Interviewer: How does this 91-residue minibinder sit on its target, an mRNA interferase?

Target: MKRAEVWWINFDPSVGGEIRKQRPAVIVSNDAANRFLNRVQVVPLTSSTGKLYPSEAYVTYRSNRSKAMADQLTTVSKKRLIKKSGALSPADMERVAQAVATQLDL

Starting design: GYKWKDVFIKAEKSGDSLKVKVKNKSKTDWAAITFYKGKDEYGVLIVDAGETKTVKGLNAKEIKKISITVYSKNGDVIDEKEVDFYEYFLQ

Modelled complex:
């Protein structure tokens, strides 16, 4: 599990909820933390690419344009990572990092 | 039931509740089954190579469409198919 990887993640462990809250998300935490901790920080992706808010970035995922929503930055246990389904380019990761910095006023 | 590539889907209705069973017979590829409520994504079921999974408690009146996305073990999309879900209520 490394920074820039996109994983399907279970955000809701309830029985009926497990399919409603499974979403692709990009790992944004640094790789030292990713190696040593039982958790990572992620930004969810959506195929709904309407208006772009300041804490969002367009990225290419599965050869299509997606939107990374840094306002939904969250910590997840590694146990919630289901399957790796890609990685973002370095250029897209710079855009995601900028969206995170905007959200967190950094 | 419905079959596309190595993915097999059966649906069962009990009152307003819908149960969907998905079997993935692929030796290497995994699948994501996306359930739609109208035009909106309702939820996704991940079914690994050789897995069978069941989703219970879906609302039969709301789930109209699904899509099946097949991924290689490396996470690349191999193919994708949309399926009209109404036919599963009559079989």
């Amino acid at each position: 599990m490394k920074r820039a990887e996109v994983w399907w993640i279970n955000f809701d462990p309830s029985v009926g909820g497990e399919i409603r809250k499974q979403r692709p998300a990009v790992i944004v935490s640094n790789d030292a933390a990713n190696r040593f901790l039982n958790r990572v920080q992620v930004v969810p992706l959506t195929s709904s690419t309407g208006k772009l808010y300041p804490s969002e970035a367009y990225v290419t995922y599965r050869s299509n344009r997606s939107k990374a929503m840094a306002d939904q930055l969250t910590t997840v246990s590694k146990k919630r990572l289901i399957k790796k389904s890609g990685a973002l380019s370095p250029a897209d990761m710079e855009r995601v990092a900028q969206a995170v910095a905007t959200q967190l006023d950094l | 039931g419905y079959k596309w590539k190595d993915v097999f889907i059966k649906a069962e209705k009990s009152g307003d509740s819908l149960k969907v069973k998905v079997k993935n017979k692929s030796k290497t590829d995994w699948a994501a089954i996306t359930f739609y409520k109208g035009k909106d994504e309702y939820g996704v079921l991940i079914v690994d190579a050789g897995e069978t999974k069941t989703v219970k408690g879906l609302n039969a009146k709301e789930i109209k469409k699904i899509s099946i996305t097949v991924y290689s073990k490396n996470g690349d999309v191999i193919d994708e198919k949309e399926v009209d879900f109404y036919e599963y209520f009559l079989q």

Designer: Every structure and outcome here is computed, with nothing measured. The binder lays its strands against the target. Its Trp30, Val44 and Ile46 gather around target Trp8, while its Phe35, Tyr42, Leu45 and Val55 meet Ile19 in a target loop. Binder Tyr71, Val77 and Glu80 engage target Arg62, and binder Asp48 forms a salt bridge with target Lys83.

Interviewer: What does V44T/I66V do?

Designer: It comes out level in the prediction, so the start remains the working design. Threonine resembles valine in shape, and in the binder's fifth strand it keeps both the contact with target Trp8 and the backbone hydrogen bond to target Ile19. Binder position 66 makes no consistent target contact either way.

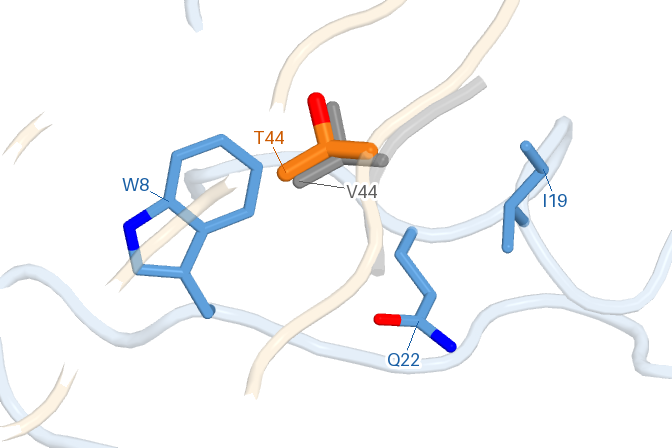
V44T beside target Trp8, Ile19 and Gln22, with the old side chain gray, the new one orange and target residues blue. In every panel, a dashed line is a polar contact in that particular model; only those that persist from model to model count as bonds in the text.

Interviewer: And Y42L/L45N?

Designer: That mutant falls far behind in the prediction, with no reliable placement on the target. Both original side chains lie against target Ile19, and Tyr42 also reaches target Arg20. Losing a ring and turning a leucine polar may strip away hydrophobic cover, though I can't separate the two effects.

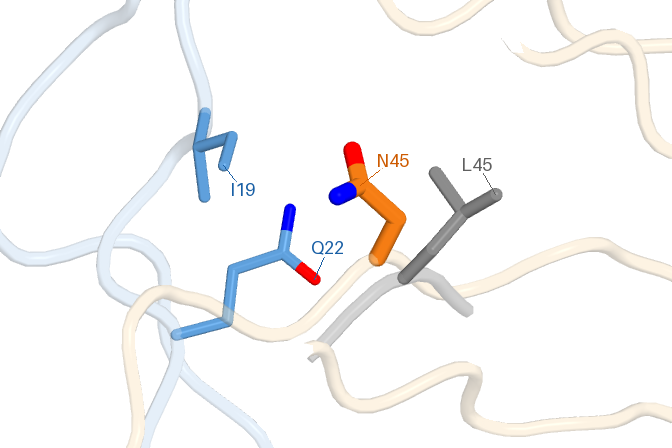
L45N near target Ile19 and Gln22.

Interviewer: How does Y42F/V44E fare?

Designer: It comes out far behind in the prediction, and its position is uncertain. Y42F removes only a hydroxyl, whereas V44E puts a charge where valine meets target Trp8. I suspect the glutamate, but neither mutation appears alone.

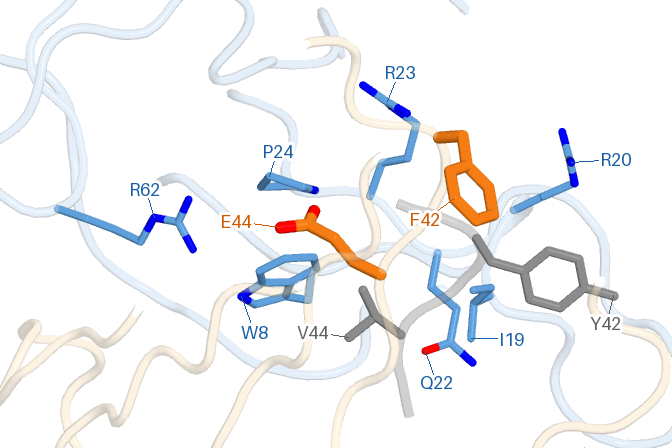
Y42F/V44E with target Trp8, Ile19, Arg20 and Arg23.

Interviewer: What about V55R/E80Q?

Designer: The prediction puts it behind, without a dependable binding arrangement. Binder Val55, in the sixth strand, offers target Ile19 a small nonpolar surface, unlike long, charged arginine. Glutamine at binder position 80 lacks the charge for the salt bridge to target Arg62. Either could matter.

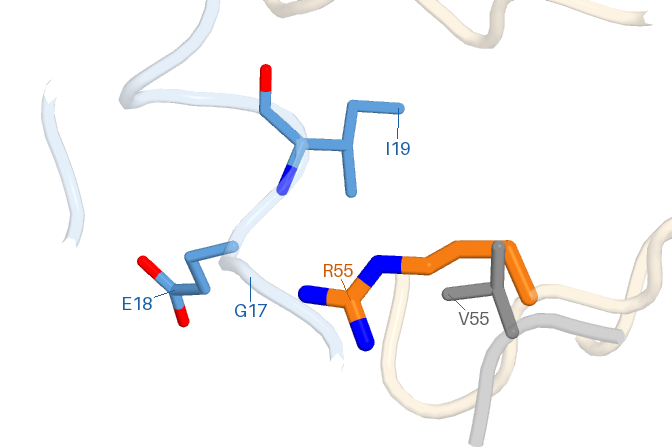
V55R beside target Glu18 and Ile19.

Interviewer: Take Y42L/G43W/G75T.

Designer: It lands far behind in the prediction and finds no convincing fit. Besides losing the Tyr42 ring, the binder enlarges Gly43, which grazes target Ile19 and Arg20, and loop residue Gly75, which skims target Lys84 through Gly86. Crowding or backbone strain is plausible, but no single mutation can be blamed.

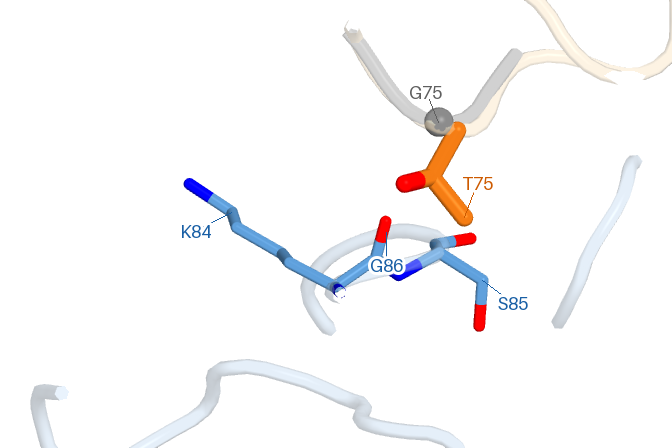
G75T near target Lys84, Ser85 and Gly86, with the mutant laid onto the earlier design's pose.

Interviewer: What happens with I46R?

Designer: It comes out far behind in the prediction, with no trustworthy complex. Binder Ile46 nestles against target Trp8 and Ile82. Arginine probably suits that hydrophobic patch poorly, and it brings positive charge near target Lys83.

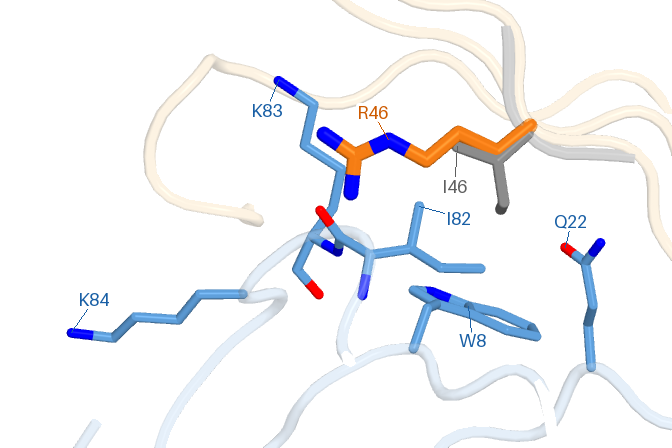
I46R among target Trp8, Ile82 and Lys83, with the mutant laid onto the earlier design's pose.

Interviewer: And D48V?

Designer: Far behind in the prediction, and the binder's placement becomes doubtful. Asp48, in a binder loop, both touches target Lys83 and pairs with its charge. Valine cannot form that salt bridge, which suggests the pairing matters, although the loop may also prefer aspartate for its shape.

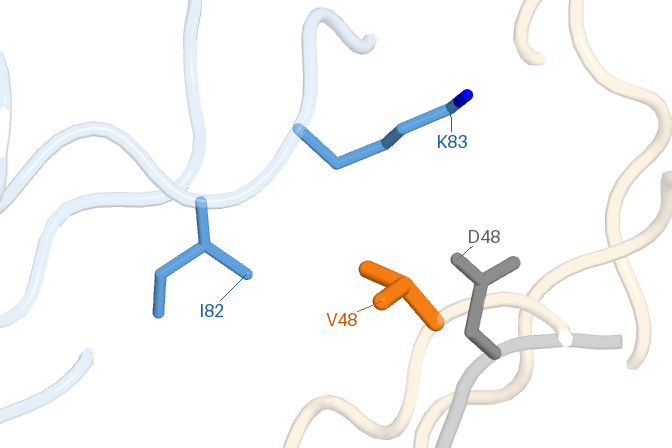
D48V next to target Ile82 and Lys83.

Interviewer: How about I46A?

Designer: This mutant also trails far behind in the prediction, with no settled fit. Alanine is nonpolar but probably too short to fill the space against target Trp8 and Ile82. Taken with the arginine result, that suggests the position needs both bulk and hydrophobic character.

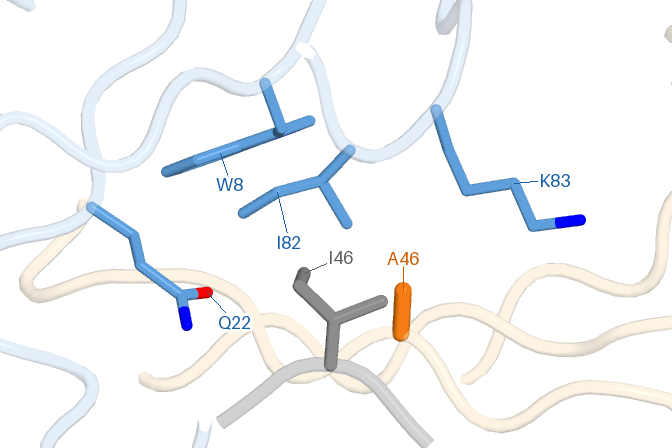
I46A facing target Trp8 and Ile82.

Interviewer: What does L45Y give?

Designer: It comes out far behind in the prediction and cannot be placed reliably. Binder Leu45 rests against target Ile19. Tyrosine's rigid ring and hydroxyl may be hard to accommodate beside that loop, though there are no dependable new contacts to check.

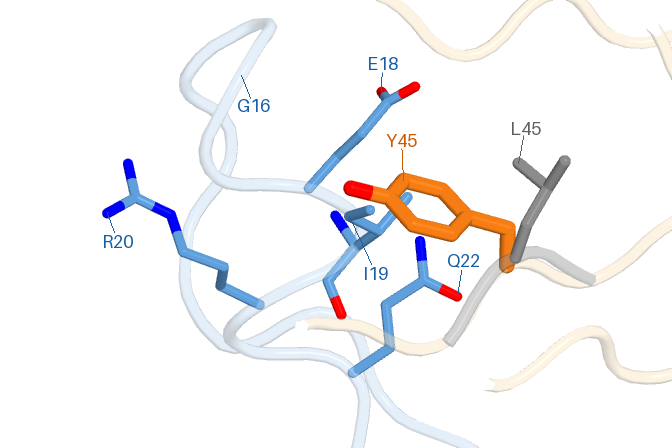
L45Y by target Glu18, Ile19 and Arg20, with the mutant laid onto the earlier design's pose.

Interviewer: And W30E/I46L?

Designer: The prediction leaves it far behind, again without a credible arrangement. Trp30, in the binder's fourth strand, spans target Trp8, Lys83 and Ser85, and glutamate cannot replace that broad surface. Leucine also changes the branching against target Trp8 and Ile82, so the cost may be shared.

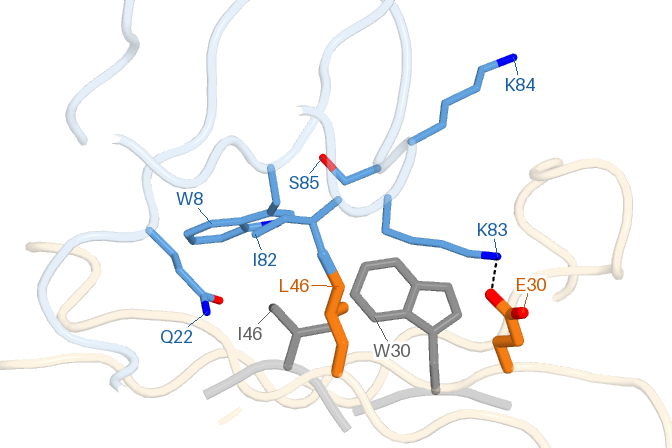
W30E/I46L with target Trp8, Ile82, Lys83 and Ser85.

Interviewer: What about V44T/L45M?

Designer: It comes out ahead in the prediction and becomes the working design. Binder Thr44 preserves valine's contacts with target Trp8 and Ile19, while Met45 only brushes Ile19, less than leucine does. The contacts don't explain the gain. The earlier level result containing V44T hints at a role for flexible methionine, without isolating it.

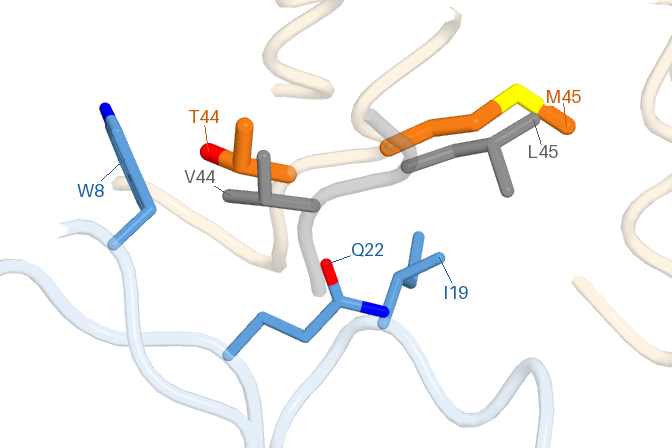
V44T/L45M near target Trp8, Ile19 and Gln22.

Interviewer: How does T34E fare?

Designer: It moves ahead in the prediction and is carried forward. Thr34, in the binder's fourth strand, has no lasting target contact. Glutamate reaches far enough to lie against target Trp8 and form a salt bridge with target Arg62, a likely reason for the gain.

Elsewhere, binder Ala32 meets target Trp8, and binder Glu41 hydrogen-bonds to the backbone of target Ser47. Binder Tyr42 leaves target Ile19, and binder Glu80 gives up its bridge to Arg62.

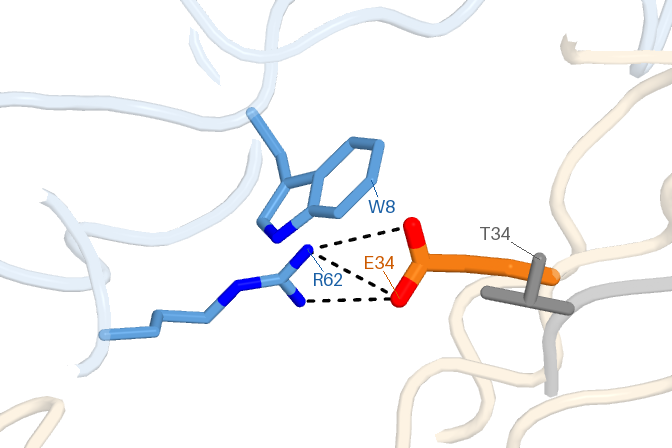
T34E with target Trp8 and Arg62.

Interviewer: And Y71F/V77F?

Designer: The pair comes out ahead in the prediction, giving a new working design. Binder Phe71 loses tyrosine's hydrogen bond to target Arg62 but stays against it and Ser85, and adds target Trp8. Phe77, in a binder loop, covers target Ser63 as well as the Arg62 that valine touches. Aromatic faces suit arginine's flat charged group, so both rings may contribute.

Binder Thr44 also shifts its backbone pairing from target Ile19 to Arg20 and hydrogen-bonds to the backbone of target Gln22. Binder Glu41 moves from target Ser47 to Arg23.

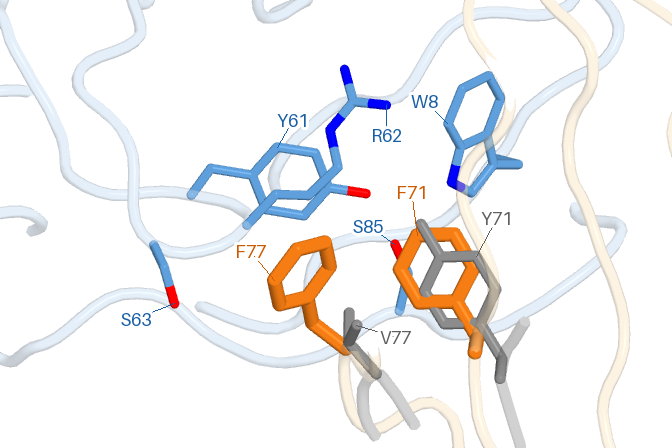
Y71F/V77F around target Trp8, Arg62, Ser63 and Ser85.

Interviewer: What comes of E34D/F35M?

Designer: It drops far behind in the prediction. Binder Asp34 keeps the salt bridge to target Arg62 but, being shorter, loses target Trp8. Met35 meets target Ile19 as phenylalanine does, and binder Met45 gains contact there too, yet binder Thr44 loses its hydrogen bonds to target Arg20 and Gln22. The salt bridge alone seems insufficient, though either mutation could be responsible.

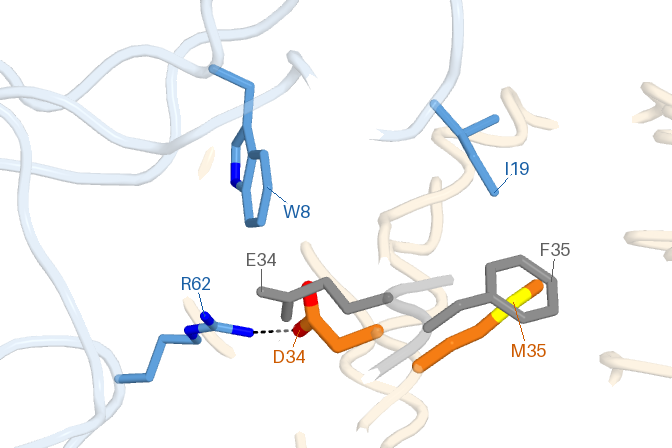
E34D/F35M with target Trp8, Ile19 and Arg62.

Interviewer: And L58M/F77E?

Designer: That one comes out behind in the prediction. Binder position 58 touches target Ile19 with either side chain. Glu77 trades the ring's contact with target Arg62 and Ser63 for a salt bridge to Arg62. Binder Thr44 and Glu41 slip back to their earlier partners, and binder Ala32 leaves target Trp8. Covering the arginine may be worth more here than another opposite charge, but F77E isn't isolated.

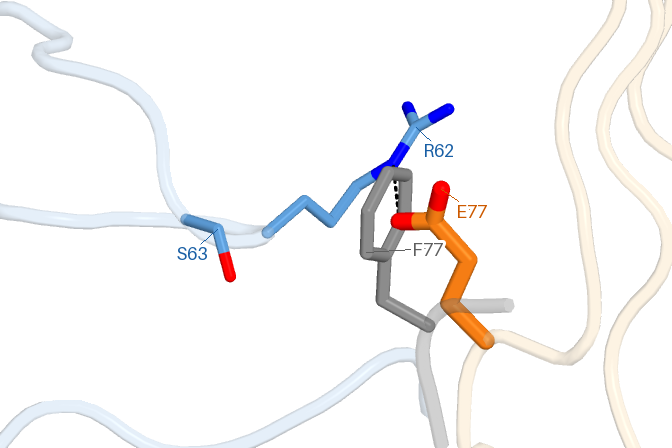
F77E beside target Arg62 and Ser63.

Interviewer: What about D48E/G75P/E80R?

Designer: It is far behind in the prediction. Binder Glu48 retains the bridge to target Lys83. In the working design, Gly75 makes a backbone hydrogen bond with target Gly86; proline, which lacks an amide hydrogen, loses that bond and just grazes target Arg62 and Ser63. Binder position 80 switches its hydrogen bond from target Asn64 to Ser47.

Binder Glu34 and Thr69 both lose their bonds to Arg62, as does binder Lys56 to target Glu18. A distorted loop or the added positive charge could be the cause.

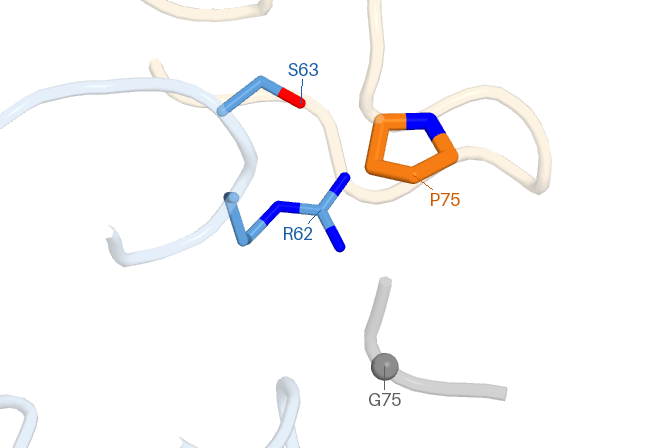
G75P near target Arg62 and Ser63, with the old binder laid onto the new pose.

Interviewer: How does T54V/V55A/E80L do?

Designer: It comes out ahead in the prediction and is kept. Binder Leu80 replaces the hydrogen bond to target Asn64 with nonpolar contact against Arg62. Val54 lightly touches target Glu18, where threonine has no steady contact. Binder Val55 by now lies against Glu18, and the smaller alanine meets target Ile19 instead.

Binder Met45 also settles against Ile19, and binder Lys53 gains a salt bridge to Glu18 as binder Lys56 loses its backbone bond there. The target loop may fit more snugly, but the mutations share the credit.

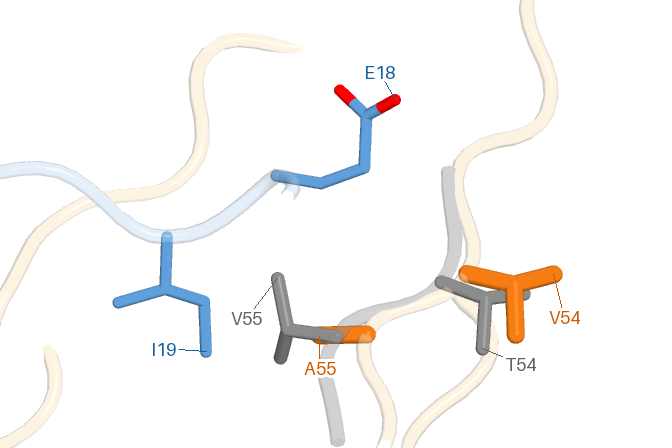
T54V/V55A next to target Glu18 and Ile19.

Interviewer: Which design is best overall?

Designer: That last mutant, which comes out far ahead of the start in the prediction, with a confidently modelled interface. It carries T34E/V44T/L45M/T54V/V55A/Y71F/V77F/E80L.

Final design: GYKWKDVFIKAEKSGDSLKVKVKNKSKTDWAAIEFYKGKDEYGTMIVDAGETKVAKGLNAKEIKKISITVFSKNGDFIDLKEVDFYEYFLQ

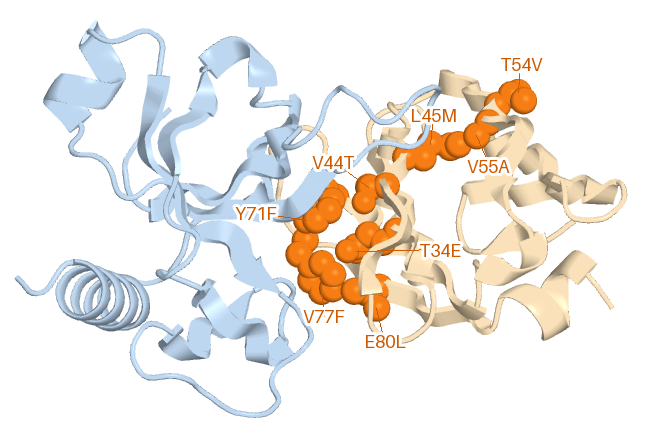
The whole final complex, with the target pale blue, the binder pale orange and side chains that differ from the start as orange spheres.

Interviewer: So what does this target want from a binder?

Designer: The predictions favor enclosing target Trp8 with binder Trp30, Ala32, Thr44, Ile46 and Phe71. Around target Arg62, they favor a glutamate at binder position 34, long enough to touch Trp8 too, with aromatic rings at 71 and 77 and leucine at 80. Target Ile19 takes nonpolar partners: binder Phe35, Met45, Ala55 and Leu58.

Binder Thr44 bonds to the backbone of target Arg20 and Gln22, and binder Gly75 to that of target Gly86. At the edges, binder Asp48, Glu41 and Lys53 pair with target Lys83, Arg23 and Glu18, respectively.

The clearest things the predictions disfavor are arginine or alanine at binder position 46, tyrosine at 45 and valine at 48. Less certainly, since those mutations come in combinations, they argue against shortening Glu34, replacing Gly75, or putting glutamate at 30, 44 or 77.